Student: The target is isopentenyl-diphosphate Delta-isomerase from the Terrabacteria group: MEKWDLYTKDEKKTGKIVNKGALIPKGYYHIIVETLIKHTDGTYLVMQRSYDKKEYPGKYEGSCGGSIKAGETKEEGAIREVFEESGLVINEVTPIYYFIQKDVPAINQGYLAIISTKDKTIKYQKEETINHKWLTLKELKAFIKSDEYNESHASRLGTYLDTLNE

The starting minibinder has 78 residues: EKGYTIEELRKLMKEKGNPDYELIDYILRRLADAESEEELEDPEMRKVYRALQEGKLTLKALEEFVEYVKKGRRGESQ

A model of the two together, with the target as the first chain:
């Protein structure tokens, strides 16, 4: 059973652990990590959700993400989610955004990961992802505004992308 | 009353401009994360999950559950 550590708003562990999907009481948060993957060739990875997903079926997201598990750091969770969803092995991530929305008991930590490997092959997670695209920054900025992109994520990612020149 | 899927509920709540959309989106994600009714500790959440799995979750039922969650997060001193 997947479990989550609960945190204060300032990311201090409270010692309370819950099953995934639990309602989280006032004053407690769990952490969601979202990692954008950039290749040194200047392109960014977006991945398409399976049409069988209960939420946002067939929509794209940039790139990988999920809730961290109890006992993981944010960085460990980000690295694990990238490997599980894309098959890519990364060793480090750089924070790019941080959001806590009103009345939502979740912290969204955005990360950037840069890869330089010649092989850009993506290994899709069974039943989770079905396609991908490598987009330039210009293409990505346009893509997150399209109907193909998960709009819930688009505003957070868009905030970061707007800080970039090019 | 018509039952809806998670995707249908998310779309309808967004189109209505519901001021609690962010919390609704969060709740729907938690319902999608659940692998079984037994994982859910809150009896009210179990009822909503069961209705969803049976294709019987109505807009009214979801809205009532959202208000239930909001009351629990504000506390009882009002």
């Amino acid at each position: 059973m997947e479990k989550w550590d609960l945190y204060t708003k300032d990311e201090k562990k409270t010692g309370k652990i819950v099953n995934k999907g639990a309602l989280i009481p006032k004053g407690y948060y769990h952490i969601i990590v979202e990692t954008l993957i950039k290749h040194t060739d200047g392109t960014y990875l977006v991945m398409q959700r399976s049409y069988d997903k209960k939420e946002y079926p067939g929509k794209y997201e940039g790139s990988c993400g999920g809730s961290i598990k109890a006992g993981e750091t944010k960085e460990e969770g980000a690295i694990r989610e990238v490997f599980e969803e894309s098959g890519l092995v990364i060793n480090e991530v750089t924070p790019i955004y941080y959001f806590i929305q009103k009345d939502v008991p979740a912290i969204n930590q955005g990360y950037l990961a840069i890869i330089s490997t010649k092989d850009k092959t993506i290994k899709y997670q069974k039943e989770e992802t079905i396609n991908h695209k490598w987009l330039t920054l210009k293409e990505l900025k346009a893509f997150i505004k399209s109907d193909e992109y998960n709009e819930s994520h688009a505003s957070r990612l868009g905030t970061y992308l707007d800080t970039l020149n090019e | 009353e018509k039952g809806y899927t998670i995707e249908e509920l998310r779309k309808l709540m967004k189109e209505k401009g519901n001021p609690d959309y962010e919390l609704i989106d969060y709740i729907l994600r938690r319902l999608a994360d659940a692998e079984s009714e037994e994982e859910l500790e809150d009896p009210e959440m179990r009822k909503v999950y069961r209705a969803l799995q049976e294709g019987k979750l109505t807009l009214k039922a979801l809205e009532e559950f959202v208000e239930y969650v909001k009351k629990g997060r504000r506390g009882e001193s009002q």

Where do they meet?

Tutor: Mostly along the target's loops. Binder helix 1 lies against the target stretch from Lys54 to Pro57 and reaches Glu151. Helix 2 spans target Gly21, His30, Glu55 and Val104, while helices 3 and 4 gather around target Leu23. All structures and outcomes here are computed predictions, with nothing measured in a laboratory.

Student: What does arginine in place of binder Tyr26 do?

Tutor: It is predicted to destabilize the complex greatly. This helix 2 tyrosine hydrogen-bonds to target His30 and rests against His30, Val104, Pro105 and Ala106. Arginine yields no reliable pose, probably because a flexible, charged chain replaces the ring poorly. The start remains the working design.

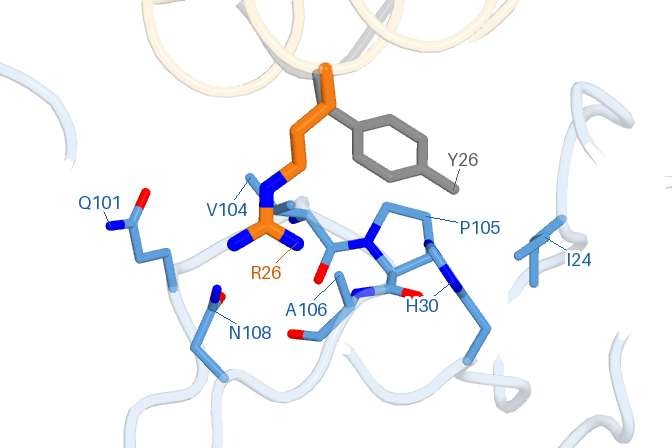
Arginine in place of Tyr26, overlaid on the earlier pose near target His30, Val104 and Pro105, with the old side chain gray, the new orange and target residues blue. The close-ups each come from a single predicted structure, whose polar contacts are dashed; only those that persist from model to model count as bonds in the text.

Student: And methionine in place of binder Arg30, a turn along that helix?

Tutor: That is a large predicted gain. Arginine lies against target Trp4 and Gly21; methionine keeps only Gly21, while binder Asp25 gains a hydrogen bond to target Ser152. An uncharged, hydrophobic chain may suit this patch better. Met30 enters the working design.

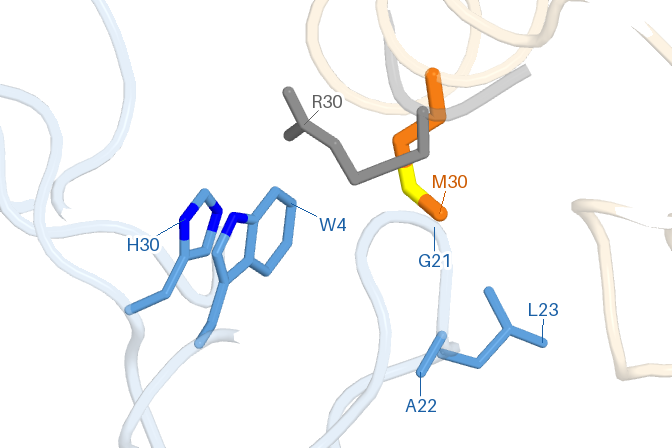
Methionine in place of Arg30, near target Trp4 and Gly21.

Student: What about valine in place of binder Arg10, with asparagine in place of Tyr26?

Tutor: The pair comes out far behind in the prediction. Helix 1's Arg10 had a salt bridge to target Glu55 and contact with Tyr56. Valine cannot form that bridge, asparagine lacks Tyr26's ring, and the binder's placement becomes uncertain. Either swap could be responsible.

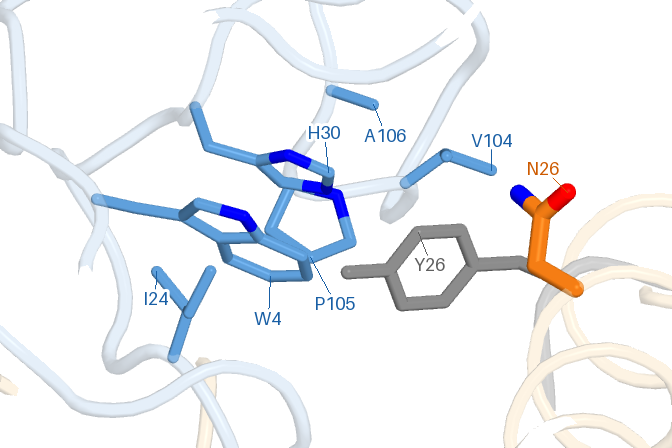
Asparagine in place of Tyr26, overlaid on the earlier pose near target His30 and Val104.

Student: Suppose the binder takes arginine in place of Met30 and aspartate in place of Ala32.

Tutor: A large predicted loss follows, with no dependable pose. This step undoes the favorable methionine beside target Gly21 and puts an acid where alanine touches target Glu55. Repulsion is plausible, but its share isn't isolated.

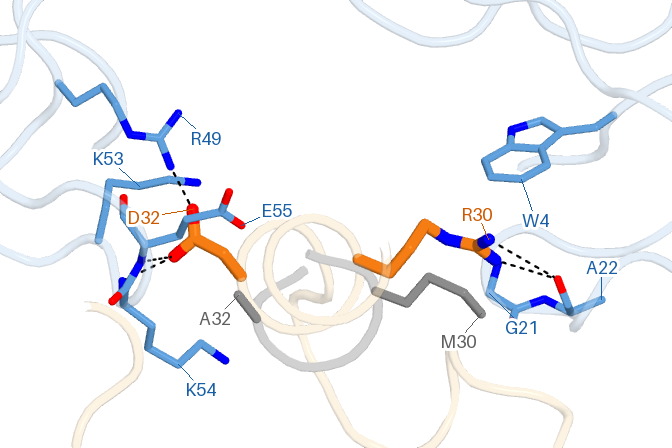
Arginine in place of Met30 and aspartate in place of Ala32, near target Gly21 and Glu55.

Student: How about tyrosine in place of the binder's own Leu23, plus arginine in place of Ala32?

Tutor: These helix 2 swaps are predicted to be strongly deleterious together. The binder sits differently: leucine touched target Asp103 and Val104, whereas tyrosine meets target Pro25 and Lys26 and hydrogen-bonds to Ile24's backbone. Arginine loses alanine's contact with target Glu55 and finds no lasting partner. New contacts need not mean a better complex.

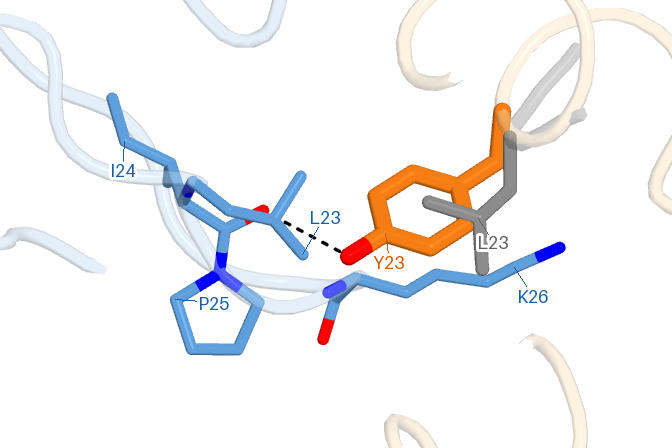
Tyrosine in place of binder Leu23, with the old binder overlaid on the new pose near target Ile24, Pro25 and Lys26.

Student: And methionine in place of binder Ile6, with glutamate in place of Met30?

Tutor: That is predicted to destabilize the complex severely, leaving no convincing arrangement. Ile6, on helix 1, had rested against target Glu55, and Met30 against Gly21. Charge at position 30 may again be unwelcome, though the other swap could also matter.

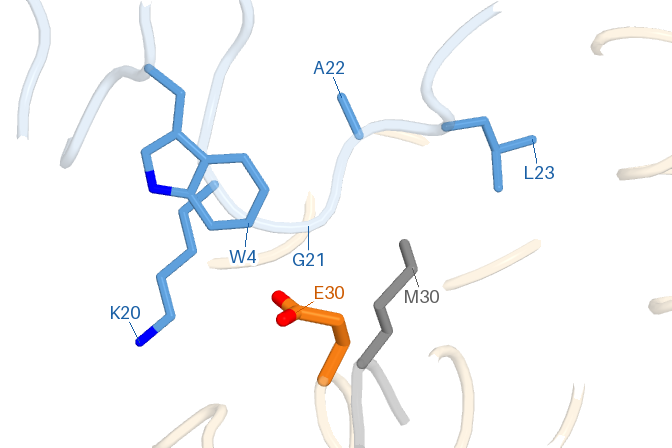
Glutamate in place of Met30, near target Trp4 and Gly21.

Student: What happens with lysine in place of binder Asp42 and methionine in place of Phe65?

Tutor: The variant falls far behind in the prediction. Asp42, in a loop, and Phe65, on helix 4, both touch target Leu23. Changing both may disrupt the fit around that leucine, but there is no trustworthy pose to inspect.

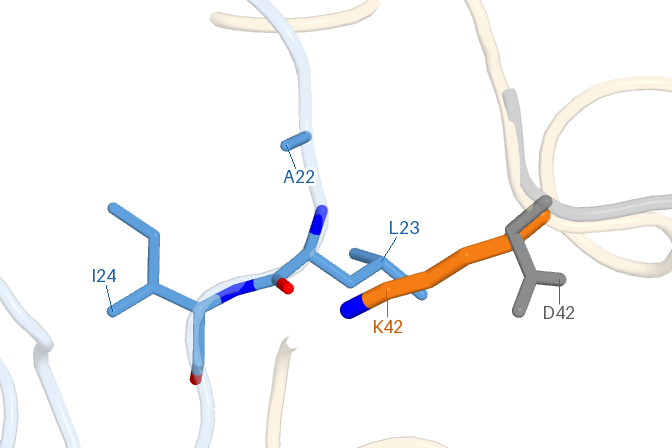
Lysine in place of Asp42, overlaid on the earlier pose near target Leu23.

Student: What about alanine in place of binder Tyr26?

Tutor: It brings a large predicted loss and an unresolved placement. A methyl group can neither hydrogen-bond to target His30 nor cover Val104 and Pro105 as the ring does. Since alanine adds no charge, losing tyrosine itself seems to be the problem.

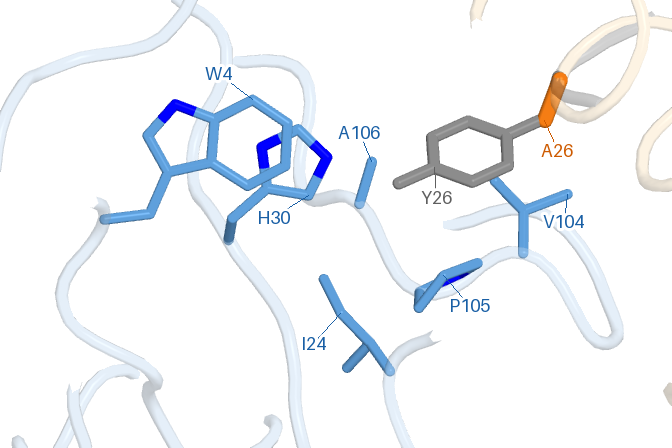
Alanine in place of Tyr26, overlaid on the earlier pose near target His30 and Pro105.

Student: And glutamine in place of binder Asp25, with aspartate in place of Tyr49?

Tutor: This step is predicted to be beneficial. Asp25, on helix 2, hydrogen-bonded to target Ser152 but sat near the like charge of Glu55; neutral glutamine bonds to target Tyr56. On helix 3, Tyr49 only grazed target Lys54, and aspartate makes no persistent contact.

Binder Arg10 switches its salt bridge from target Glu55 to Glu151, binder Ile6 gains target Lys54, and binder Ala32 leaves Glu55. Relieved repulsion could explain the gain, though neither swap is tested alone. Both join Met30 in the working design.

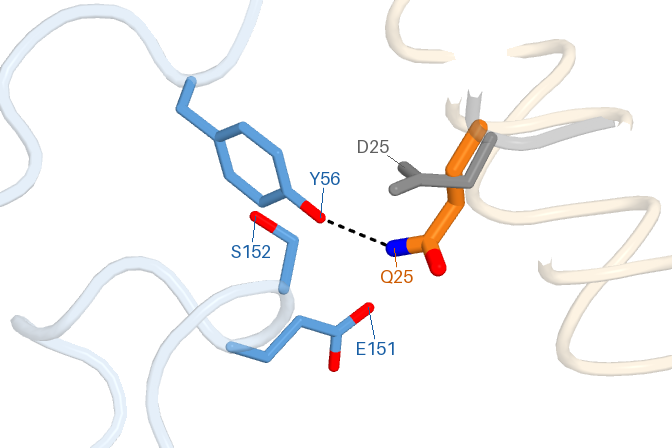
Glutamine in place of Asp25, near target Tyr56, Glu151 and Ser152.

Student: How do lysine in place of binder Glu7 and arginine in place of Glu39 fare?

Tutor: They are predicted to be highly deleterious, and no clear pose emerges. Glu7, on helix 1, lay against target Glu55 and Pro57 and hydrogen-bonded to Tyr56's backbone, while loop residue Glu39 merely brushed target Lys20 through Ala22. Lysine's side chain cannot accept a hydrogen bond, which may matter, but both charges reverse together.

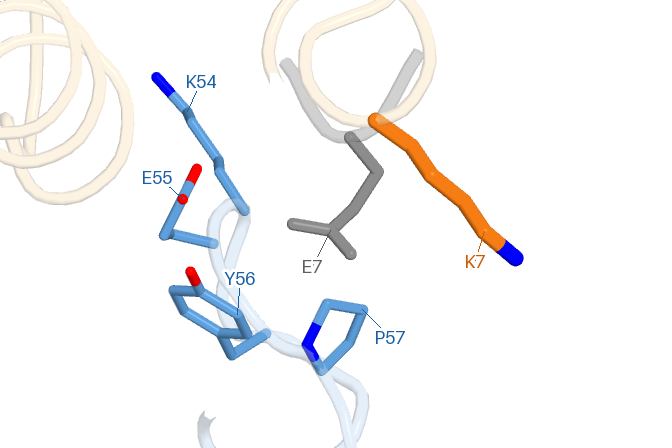
Lysine in place of Glu7, near target Glu55, Tyr56 and Pro57.

Student: What of glutamine in place of binder Arg29?

Tutor: That is a large predicted loss. This helix 2 arginine forms a salt bridge with target Glu55; glutamine touches target Val104 instead. Binder Ala32 regains Glu55, but binder Glu7 loses its hold on target Glu55, Tyr56 and Pro57. The bridge may help seat that loop.

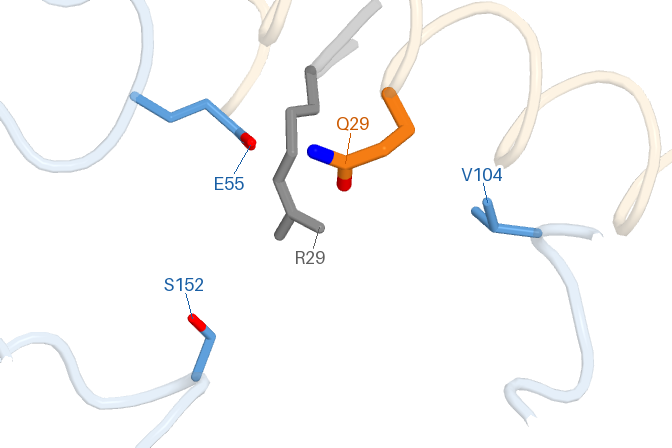
Glutamine in place of Arg29, near target Glu55 and Val104.

Student: And serine in place of binder Glu22, with glutamate in place of Asp33?

Tutor: This helix 2 pair comes out behind in the prediction. Serine keeps the contact with target Gln101 and adds a hydrogen bond to it. Asp33 only skimmed target Lys20, but the longer glutamate approaches target Glu55, where repulsion may outweigh that new bond.

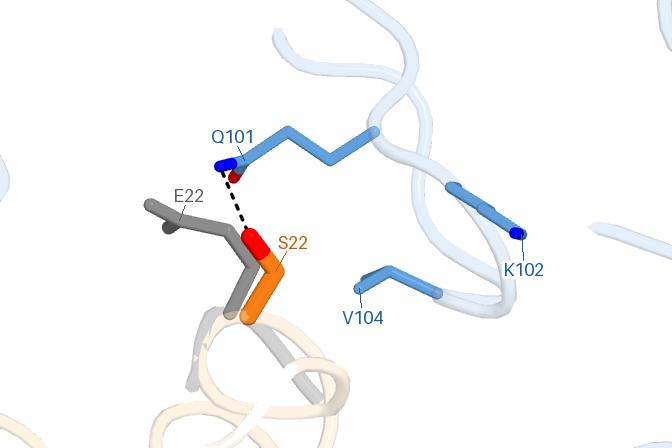
Serine in place of Glu22, near target Gln101.

Student: What about arginine in place of binder Gln53 and valine in place of Gly72?

Tutor: Together they are predicted to stabilize the complex. Position 53, on helix 3, has no steady target partner before or after. On helix 4, valine reaches target Leu23, which glycine did not, although binder Phe65 loses that contact. Binder Arg73 gains hydrogen bonds to the backbone of target Lys26 and Asp103, and contact with Pro105. Hydrophobic packing may settle this helix, but the credit belongs to the pair, and the working design keeps both.

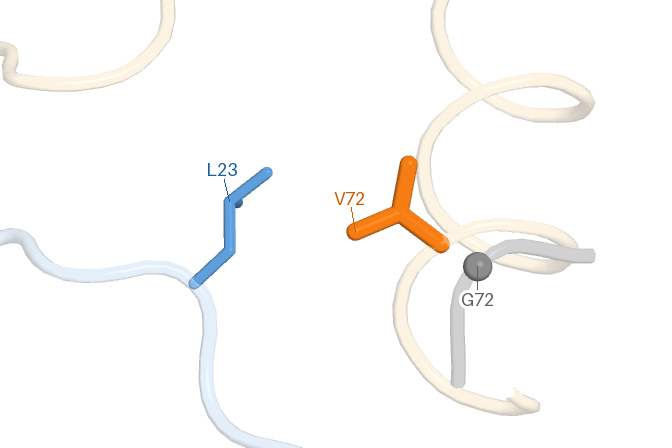
Valine in place of Gly72, near target Leu23.

Student: Suppose we have valine in place of binder Arg29 and methionine in place of Glu39.

Tutor: That gives a predicted loss. Valine scarcely reaches target Glu55, while methionine touches target Met1 as glutamate did. Binder Gln25 picks up a hydrogen bond to target Tyr56, apparently too little to compensate. The missing salt bridge is the likelier cause, given the earlier glutamine result at position 29.

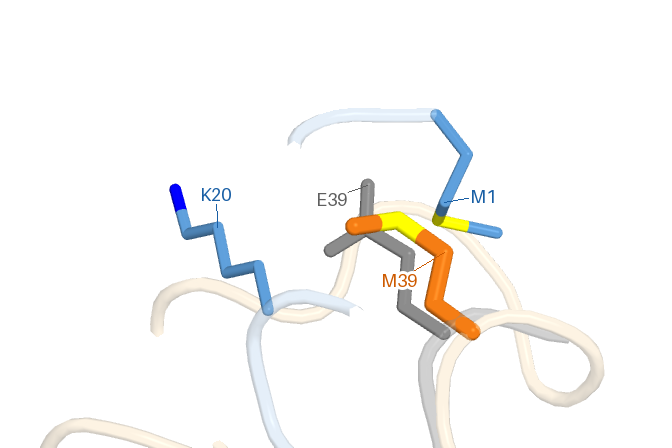
Methionine in place of Glu39, near target Met1 and Lys20.

Student: And tyrosine in place of binder Asp33?

Tutor: It is predicted to be deleterious. Aspartate grazes target Lys20, and tyrosine adds only glancing contacts with target Arg49, Lys53 and Glu55. These contacts don't explain the loss.

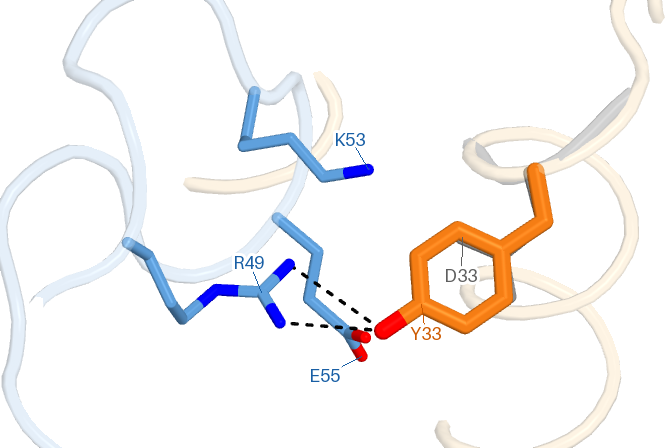
Tyrosine in place of Asp33, near target Arg49, Lys53 and Glu55.

Student: Which design is best overall?

Tutor: The one carrying Gln25, Met30, Asp49, Arg53 and Val72. It comes out far ahead of the start in the prediction, with a confidently modelled interface: EKGYTIEELRKLMKEKGNPDYELIQYILRMLADAESEEELEDPEMRKVDRALREGKLTLKALEEFVEYVKKVRRGESQ

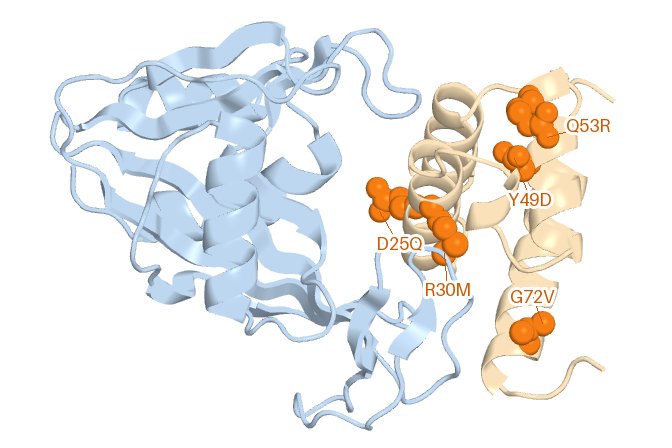
The whole final complex, with the target pale blue, the binder pale orange and side chains that differ from the start as orange spheres.

Student: So what does this target want from a binder?

Tutor: The predictions most clearly favor three helix 2 residues: tyrosine at 26 against target His30, Val104 and Pro105; arginine at 29 bridging to target Glu55; and uncharged methionine at 30 beside target Gly21.

With less certainty, because the swaps came in pairs, they favor binder Glu7 at target Tyr56's backbone, binder Arg10 near a target acid, and neutral glutamine at 25. They also favor hydrophobic cover for target Leu23, supplied by binder Met45, Val69 and Val72, with neighboring Arg73 bonding to the target's backbone.

They disfavor removing the ring at 26, losing the positive charge at 29, putting charge at 30 or enlarging residue 33. Acidic side chains close to target Glu55 are probably best avoided too.